# A Nanobody on a Strand-and-Loop Surface: Notes on Phosphate Propanoyltransferase

The surface covered here is a mixed one. Strands offer charged side chains of both signs, while neighbouring loops offer a proline, small residues and a patch of polar groups. It belongs to phosphate propanoyltransferase, a bacterial enzyme that transfers a propanoyl group between coenzyme A and phosphate. The binder is a nanobody, a single antibody domain that reaches its target mainly through three loops, CDR1 to CDR3. Every structure and every binding outcome below is a computer prediction, not a laboratory measurement.

Target sequence: MNAARKLIPVGVSNRHFHIAPKDVEILFGRGYQLQRLRDISQRGQYACHETLDVVGPKGTIKGIRIVGPPRGQTQLEIARSDAYRLGIDPPVRYSGDLKGSAGVKIIGPAGELELKEGVIIAQRHIHMDPRTASEFGVHDRERVFVAPVQRDPIQPGCEPRTVIFGNVLIRVDESFVLDFHIDIDEANASGLKTGDYVYIVGKEAPVQTVAQKKLITENDVRRAILQHRKIVVPAGVKITPAAQELAKAHDIFVES

Starting binder sequence: QVQLQESGGGLVQAGGSLRLSCAASGRTDDLNRMGWFRQAPGKEREFVAAVNLLTGFTYNADSVKGRFTISRDNAKNTVSLQMNSLKPEDTAVYYCAARDISRRTSGVYSYWGQGTQVTVSS

Predicted structure:
């Protein structure tokens, strides 16, 4: 009901690991328990005292933080600038999407591990629980634009570094706490810091061109709606009356 | 280029204590970690403890947690391993190891000592 701007806190994530339990044993020794340093914004997660070094073809990064508890597959999240330093080319992915990603050598105090895949650059995203997603009018895996909240009056002689982020992935789960996650490169580019705020400016769907189609039907439009995508209509392509009506109601067609 | 010298090994009764020491000499400016490993006859070398020389954070293998304490003397690049409540299972050759941060070397540690025997009798 209230039309007031809904604020989303920013969390800047520096490079970090999530470690599989078996890899904790390799890197730190059998039975080793990671030591909690502090809780982080997401429920049940914590920064650990322990750190790891990584070695790539062009360089080394030392002292990388671990986020616990140990679970899943070992994953390293880094910024693009880190990737250049290491000489590797990780894909941009949401956490957990590791198949075919980059590898790196990991060095711990008790052992080492050649990670064949598991290095990604984290997709910028917003975590929400289902109630919050409903309040914001967004759905899981939807893409949005976000803009920073102006915290202070513009200072004379100090230009702001305002950035509007597109391709911001919405992720919804009961366990999530509202937070906009970006890496250090994105933070530096925009001047955002942990604890700053953003707001959703609008929704974004990937644009698809219906190549080689001669006709756009109601089913084509319904599929785009279900996938949260828009359709670019090529010149000369016909649209059925039912498709036109449905697309107009849902703002599906983009002018070419 | 870096030499590691262990001392303090020996024979001790179960329940007793020993203090091992490891001094690093040579080009030590770029060492970032020092630690201890041990190897019992017929077994693989196993991790015991390590210390991050930059932060002071310590790592202990689960098998020795609460009984062994690693510590450092920053001024001398020396680490010590205080071993309390010793058990016969702790009998092994104890090796000091150090990691040189300036080298993209293979392996977890760049330099190893000669080892010192610790024997814990019943």
């Amino acid at each position: 009901m209230n039309a007031a701007r809904k604020l989303i806190p920013v969390g800047v994530s520096n490079r970090h690991f999530h470690i599989a339990p078996k890899d904790v044993e390799i890197l730190f020794g059998r039975g080793y328990q990671l030591q909690r340093l502090r809780d982080i914004s997401q429920r049940g997660q914590y920064a650990c005292h322990e750190t790891l070094d990584v070695v790539g073809p062009k360089g080394t990064i030392k002292g990388i933080r671990i986020v616990g508890p140990p679970r899943g597959q070992t994953q390293l999240e880094i910024a693009r600038s880190d990737a250049y330093r290491l000489g590797i080319d990780p894909p941009v992915r949401y956490s957990g999407d590791l198949k075919g990603s980059a590898g790196v050598k990991i060095i711990g105090p008790a052992g080492e591990l050649e990670l064949k895949e598991g290095v990604i650059i984290a997709q910028r995203h917003i975590h929400m629980d289902p109630r919050t997603a409903s309040e914001f009018g967004v759905h899981d895996r939807e893409r949005v634009f976000v803009a920073p909240v102006q915290r202070d009056p513009i200072q004379p002689g100090c230009e702001p570094r305002t950035v509007i982020f597109g391709n911001v992935l919405i992720r919804v789960d009961e366990s999530f706490v509202l937070d906009f996650h970006i890496d250090i490169d994105e933070a530096n580019a925009s001047g955002l810091k942990t604890g700053d705020y953003v707001y959703i400016v609008g929704k974004e769907a990937p644009v698809q061109t219906v190549a080689q189609k001669k006709l756009i039907t109601e089913n084509d439009v319904r599929r785009a709606i279900l996938q949260h995508r828009k359709i670019v209509v090529p010149a000369g392509v016909k649209i059925t009356p039912a498709a036109q009506e449905l697309a107009k109601a849902h703002d599906i067609f983009v002018e070419s | 280029q870096v030499q590691l010298q262990e001392s303090g090994g020996g024979l001790v009764q179960a329940g007793g204590s020993l203090r091992l020491s490891c001094a690093a000499s040579g080009r030590t400016d770029d060492l970032n970690r020092m630690g201890w490993f041990r190897q019992a006859p017929g077994k693989e070398r196993e991790f015991v403890a390590a210390v991050n020389l930059l932060t002071g954070f310590t790592y202990n293998a689960d098998s020795v947690k609460g009984r062994f304490t690693i510590s450092r003397d920053n001024a001398k690049n020396t680490v010590s391993l205080q071993m309390n409540s010793l058990k016969p299972e702790d009998t092994a050759v104890y090796y000091c190891a150090a990691r040189d941060i300036s080298r993209r070397t293979s392996g977890v540690y760049s330099y190893w000592g000669q080892g010192t025997q610790v024997t814990v009798s019943s």

Numbering runs sequentially along each chain as shown. In the starting model, binder Phe57 (CDR2) rests on the target's Gln35, His49 and Glu50. Binder Tyr59 (CDR2) sits against the target's Phe28, Glu50 and Pro109. From CDR3, Arg99 forms a salt bridge with the target's Asp53, Ile101 lies against Lys62, Val108 meets Gly111 and Glu112, and Tyr109 packs against Pro109 and hydrogen-bonds to its backbone. Framework Phe47 also covers the target's Pro109 and Ala110.

## The CDR2 Aromatic and the CDR3 Flank

The first design makes one change, Phe57→Tyr, in CDR2. Its predicted affinity is much lower than the starting binder's, so the start remains the incumbent. Phe57 lies against the target's Gln35, His49 and Glu50; with Tyr57 the model gives no placement worth trusting. The added hydroxyl brings bulk and polarity, which may suit this spot poorly, but the contacts cannot confirm it.

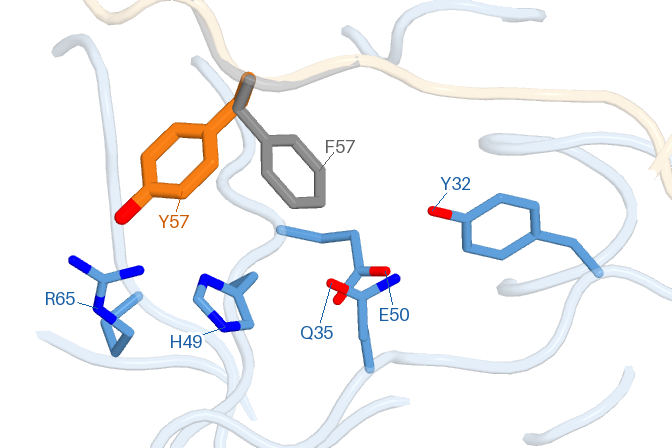
Phe57→Tyr laid onto the earlier design's pose, with the old side chain in gray, the new one in orange and the target's Tyr32, Gln35, His49, Glu50 and Arg65 in blue. The close-ups each come from a single predicted structure, whose polar contacts are dashed; the text goes by what most predictions agree on, which may be fewer bonds.

The next design combines Phe57→Ser, Arg99→His and Val108→Asn. The predicted effect is strongly negative, and the incumbent stays. The changes give up an aromatic ring, the arginine paired with the target's Asp53, and a nonpolar side chain beside Gly111 and Glu112. The modelled complex is again too uncertain to read contacts from. Losing several good contacts together plausibly hurts, but the blame cannot be divided.

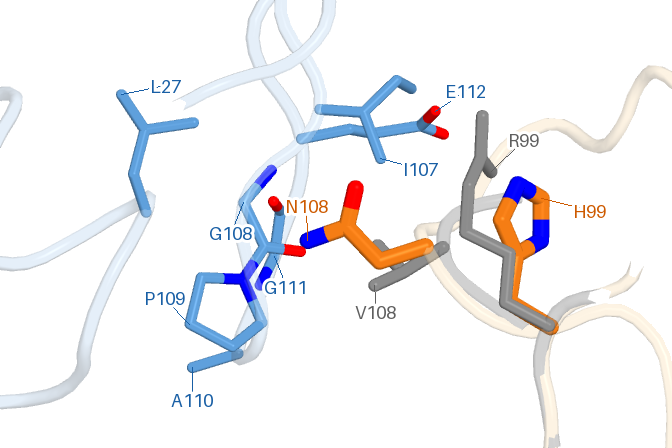
Val108→Asn and Arg99→His laid onto the earlier design's pose, with the target's Leu27, Ile107, Gly108, Pro109, Ala110, Gly111 and Glu112.

## Around Asp53 and Lys62

Now CDR2 and CDR3 change together: Leu54→Asp, Gly56→Asp and Ile101→Leu. This design is computed to be favorable, with higher predicted affinity, and it becomes the incumbent. Leu54 had no steady partner; Asp54 forms a salt bridge with the target's Lys62. Leu101 keeps contact with Lys62 and adds Asp53, while Asp56 touches nothing steadily. Elsewhere, binder Arg33 now pairs with Asp53 and Arg104 lies against Val55. The new opposite-charge pair at Lys62 probably contributes, though the three changes are not separated.

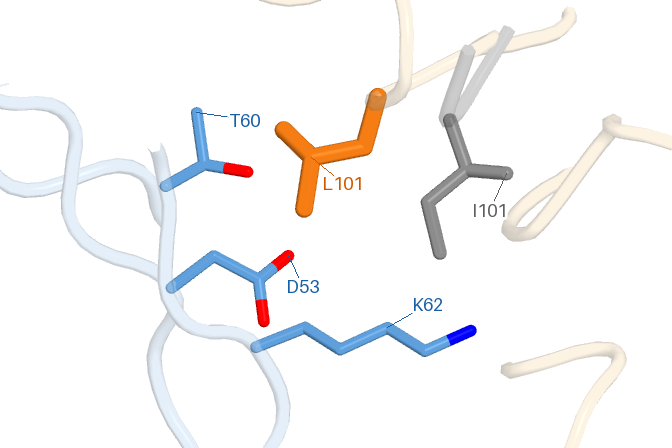
Ile101→Leu, with the target's Asp53, Thr60 and Lys62.

The following design carries Arg104→Ile, in CDR3. Predicted affinity is about the same, and the incumbent is kept. Arg104 packs against the target's Val55 and hydrogen-bonds to the backbone of Gly56; Ile104 only grazes Val55, Gly56 and Pro57. That so much contact can go at so little predicted cost suggests that this arginine adds little here.

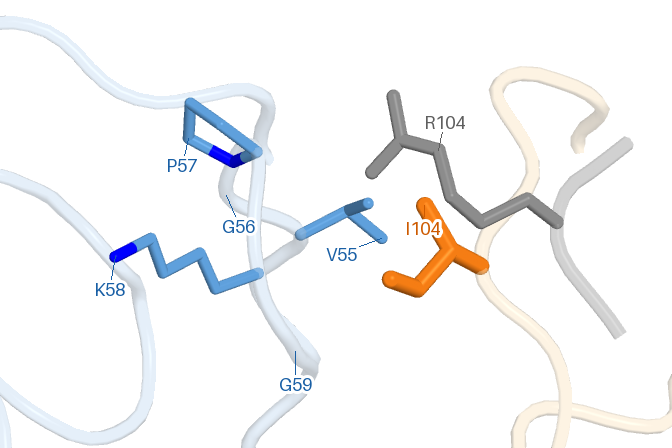
Arg104→Ile, with the target's Val55, Gly56, Pro57, Lys58 and Gly59.

In CDR1, the change is Arg33→Met. It is predicted to boost binding, and the design becomes the new incumbent. On paper this is surprising, because Arg33 gives up its salt bridge with the target's Asp53 and Met33 makes only light contact with Pro109. Yet binder Arg99 still pairs with Asp53 and now also hydrogen-bonds to the backbone of Gly108. Binder Asn32 settles against Lys62, and Tyr59 reaches Tyr32. One possible reading is that two like-charged arginines were crowding a single aspartate.

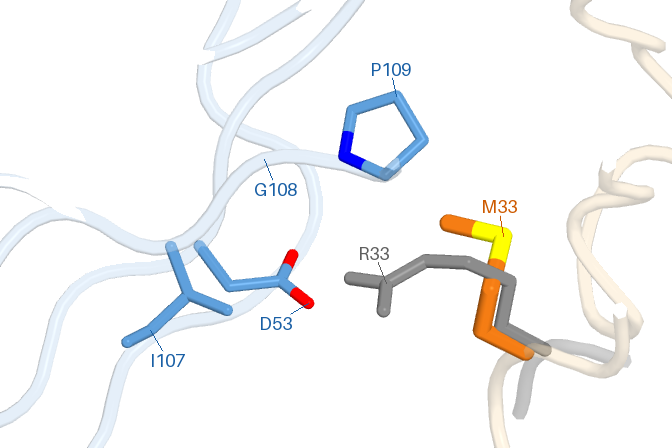
Arg33→Met, with the target's Asp53, Ile107, Gly108 and Pro109.

## The CDR2 Pair, Phe57 and Tyr59, and Position 104

With Met33 in place, attention returns to CDR2 and Phe57→Ile. Predicted affinity is lower, and the incumbent is unchanged. Phe57 covers the target's Gln35, His49 and Glu50, whereas Ile57 just brushes His49, and binder Tyr59 loses its contact with Tyr32. A branched aliphatic side chain lacks the broad, flat face of a ring, which is a likely reason for the loss.

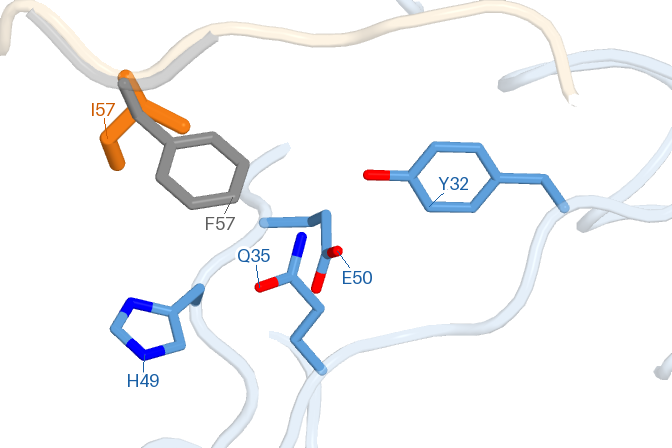
Phe57→Ile, with the target's Tyr32, Gln35, His49 and Glu50.

Two positions along, the change is Tyr59→Lys. It is expected to hurt badly, and the incumbent remains. Tyr59 nestles among the target's Phe28, Tyr32, Glu50 and Pro109; for Lys59 no reliable arrangement emerges. Lysine could in principle attract Glu50, but it has no ring to set against the aromatic and proline neighbours, which may matter more.

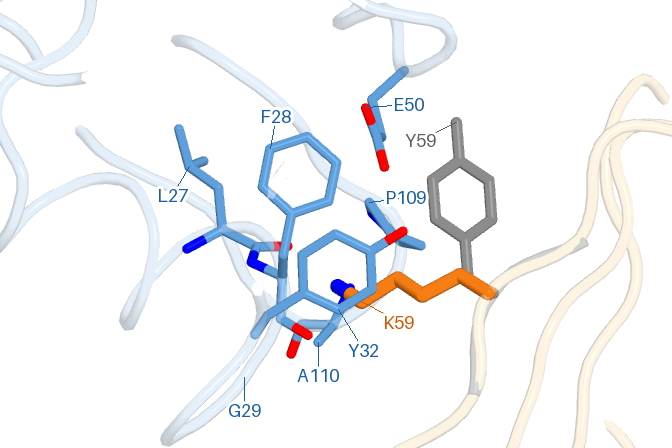
Tyr59→Lys laid onto the earlier design's pose, with the target's Leu27, Phe28, Gly29, Tyr32, Glu50, Pro109 and Ala110.

Back in CDR3, the next design has Arg104→Met. The predicted effect is close to neutral, so the incumbent is retained. In the current model Arg104 forms a salt bridge with the target's Glu112 but also lies near Lys105, which has the same charge. Met104 gives up both and touches Ile107 only lightly. The lost attraction and the relieved repulsion may roughly cancel.

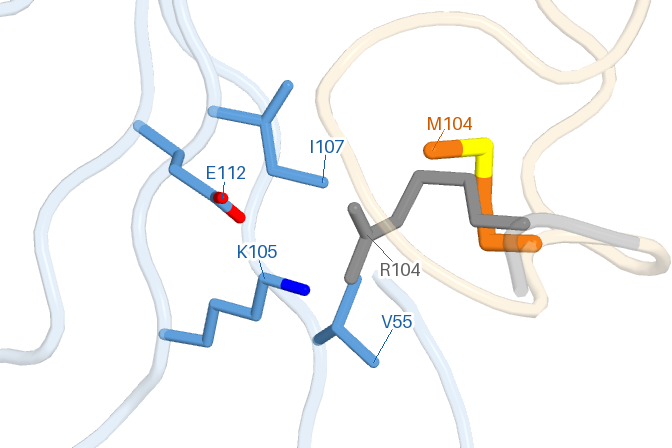
Arg104→Met, with the target's Val55, Lys105, Ile107 and Glu112.

Position 57 changes again, this time Phe57→Leu. Predicted affinity falls, and the incumbent holds. Leu57 still packs against the target's His49 but loses Gln35 and Glu50, and Tyr59 once more parts from Tyr32. As with isoleucine, a greasy side chain without a ring seems to cover too little of this patch.

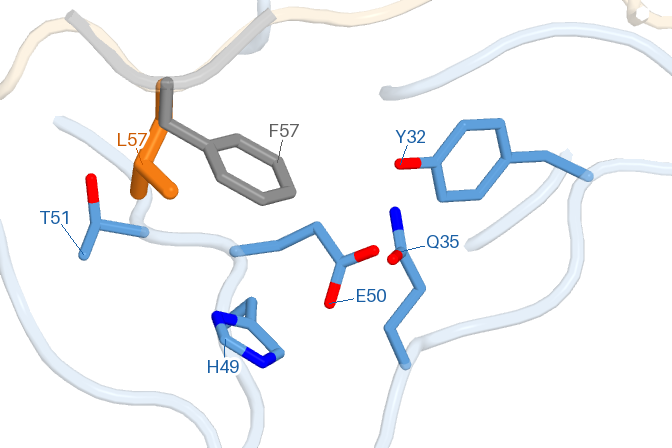
Phe57→Leu, with the target's Tyr32, Gln35, His49, Glu50 and Thr51.

## The Centre of CDR3, with Its Neighbours

At the middle of CDR3 the change is Leu101→Lys. It is computed to be unfavorable, and the incumbent stays. Leu101 lies across the target's Asp53, Thr60 and Lys62; Lys101 keeps only Lys62. Around it, binder Asn32 loses its hydrogen bond to Asp53 and its contact with Lys62, and Asp54 loses its salt bridge with Lys62. Placing one positive charge beside another is the likely trouble.

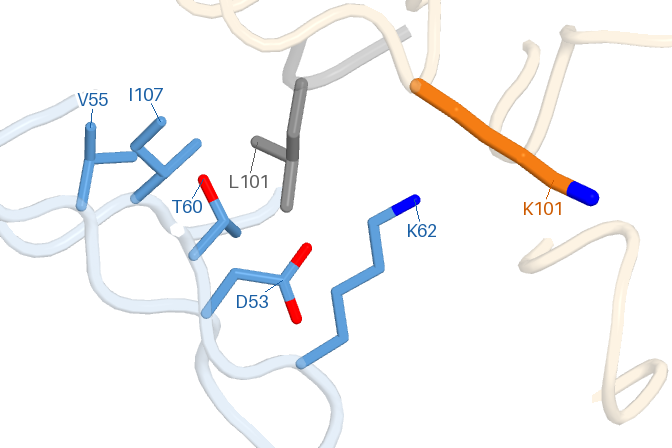
Leu101→Lys, with the target's Asp53, Val55, Thr60, Lys62 and Ile107.

A triple change follows: Tyr59→Asn, Leu101→Ser and Arg104→Tyr. Predicted affinity is far lower, and the incumbent is kept. Asn59 and Ser101 are smaller and more polar than the side chains they replace, and no trustworthy pose is found. Shrinking two packed positions probably weakens the fit, though the individual shares remain unknown.

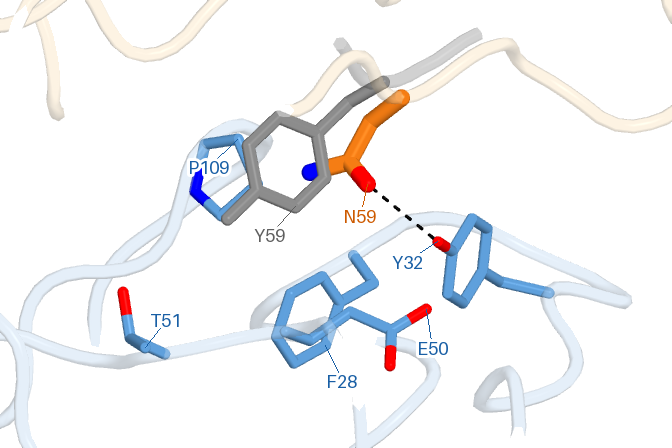
Tyr59→Asn, with the target's Phe28, Tyr32, Glu50, Thr51 and Pro109.

Another triple takes Ala50→Val in CDR2 with Leu101→Ile and Gly107→Tyr in CDR3. It is predicted to diminish binding sharply, leaving the incumbent in place. Even so, the model shows Val50 and Met33 packing against the target's Pro109, and Ile101 touching Asp53, Val55, Lys62 and Ile107. Tyr107 barely meets Glu112, and Tyr59 loses Tyr32. These contacts do not explain so large a drop.

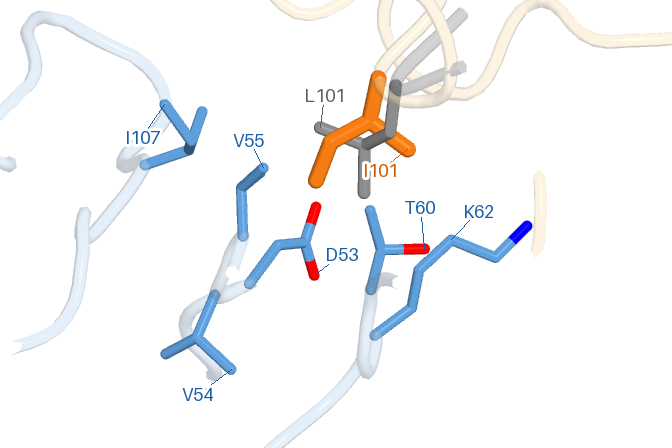
Leu101→Ile, with the target's Asp53, Val54, Val55, Thr60, Lys62 and Ile107.

The next combination is Asp54→Gln, Tyr59→Ile and Val108→Thr. The predicted effect is strongly negative, and the incumbent survives. Gln54 has no charge to offer the target's Lys62, and Ile59 has no ring for the pocket around Phe28 and Pro109. Either loss might weaken binding, but the pose is unreliable and the changes are entangled.

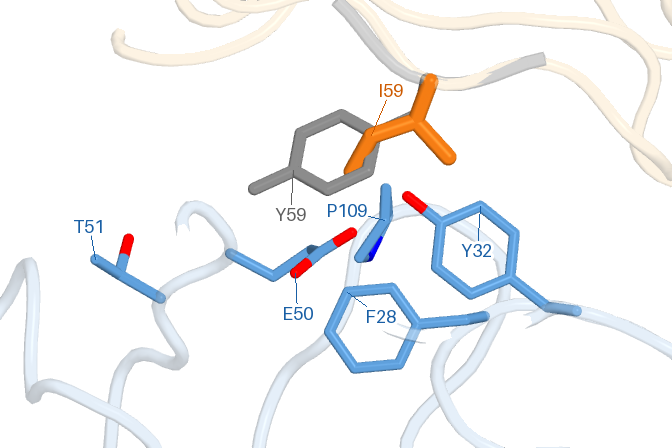
Tyr59→Ile, with the target's Phe28, Tyr32, Glu50, Thr51 and Pro109.

## Tyr59 Alone, Then the CDR3 Anchors

Here Tyr59→Leu stands by itself. Predicted affinity is much lower, and the incumbent is unchanged. Leu59 still packs against the target's Phe28, Tyr32 and Pro109, losing only Glu50, while Met33 gains contact with Pro109. Since most neighbours are kept, the missing ring and hydroxyl are the natural suspects, though the contacts alone do not account for the size of the drop.

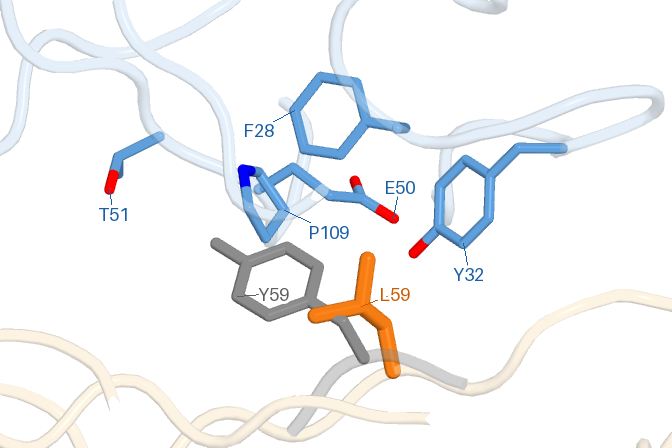
Tyr59→Leu, with the target's Phe28, Tyr32, Glu50, Thr51 and Pro109.

Three CDR3 changes come together next: Arg99→His, Leu101→Lys and Tyr109→Thr. The design is expected to bind far less well, and the incumbent remains. Arg99 had paired with the target's Asp53, and Tyr109 had both packed against Pro109 and hydrogen-bonded to its backbone. No dependable pose replaces them. Lys101 is unfavorable alone, so it may contribute, but the other two cannot be judged separately.

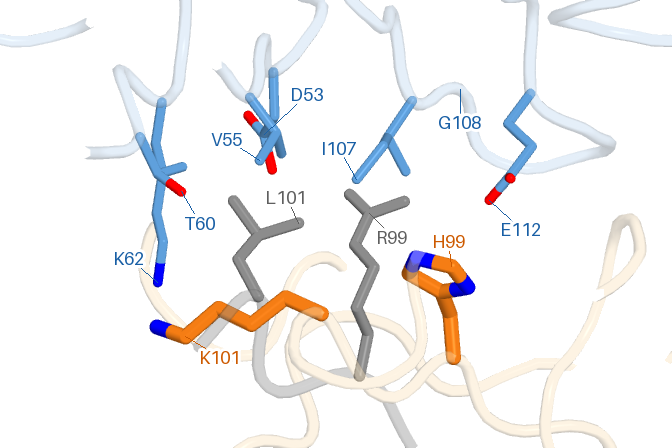
Arg99→His and Leu101→Lys, with the target's Asp53, Val55, Thr60, Lys62, Ile107, Gly108 and Glu112.

A further design joins Phe57→Met, Leu101→Val and Arg104→Lys. Predicted affinity is lower, and the incumbent is retained. Met57 keeps the target's His49 and Glu50 but not Gln35, Val101 keeps only Lys62, and Lys104 finds no steady partner; Met33 gains Pro109. Smaller or less extended contact at 57 and 101 may be the cause, without telling us which matters more.

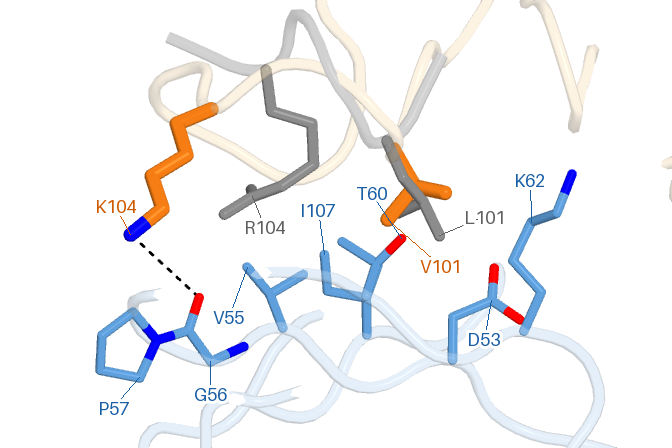
Leu101→Val and Arg104→Lys, with the target's Asp53, Val55, Gly56, Pro57, Thr60, Lys62 and Ile107.

## The Assembled Interface

The overall best is the design that added Arg33→Met to Leu54→Asp, Gly56→Asp and Ile101→Leu. Its predicted affinity is far higher than the starting binder's, and its modelled interface is confident.

Final binder sequence: QVQLQESGGGLVQAGGSLRLSCAASGRTDDLNMMGWFRQAPGKEREFVAAVNLDTDFTYNADSVKGRFTISRDNAKNTVSLQMNSLKPEDTAVYYCAARDLSRRTSGVYSYWGQGTQVTVSS

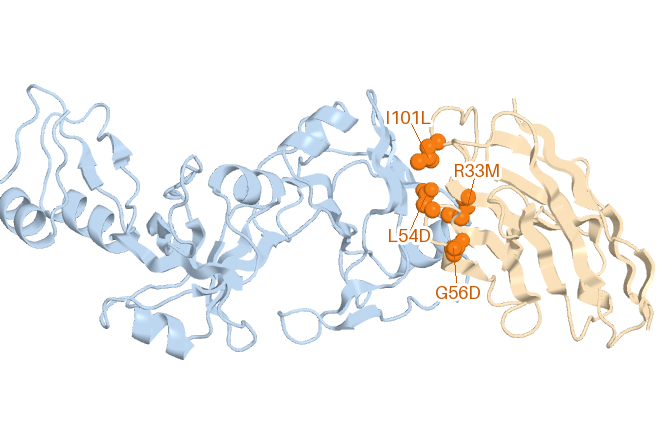
The whole final complex, with the target in pale blue, the binder in pale orange and the side chains that differ from the start as orange spheres.

## What This Target Wants from a Binder

The predictions favor an aromatic pair in CDR2. Position 57 wants phenylalanine itself: tyrosine, isoleucine and leucine each lower predicted affinity alone, so neither a ring nor greasiness is enough. Position 59 wants tyrosine, against the target's Phe28, Tyr32, Glu50 and Pro109; lysine and leucine alone are both strongly unfavorable.

Around the target's Lys62, the predictions favor a negative charge at 54 and leucine at 101, though both arrived in a combined change. Lysine at 101 is best avoided. At 33, methionine is predicted to beat arginine, while Arg99 keeps the salt bridge with the target's Asp53.

Arg99, Val108 and Tyr109 look worth keeping for their charge, nonpolar and aromatic contacts, but their replacements were seen only in combinations, so that advice is tentative. The same caution covers Ala50 and Gly107. Position 104 appears tolerant, since isoleucine and methionine each change little, and the value of Asp56, which has no steady contact, remains open.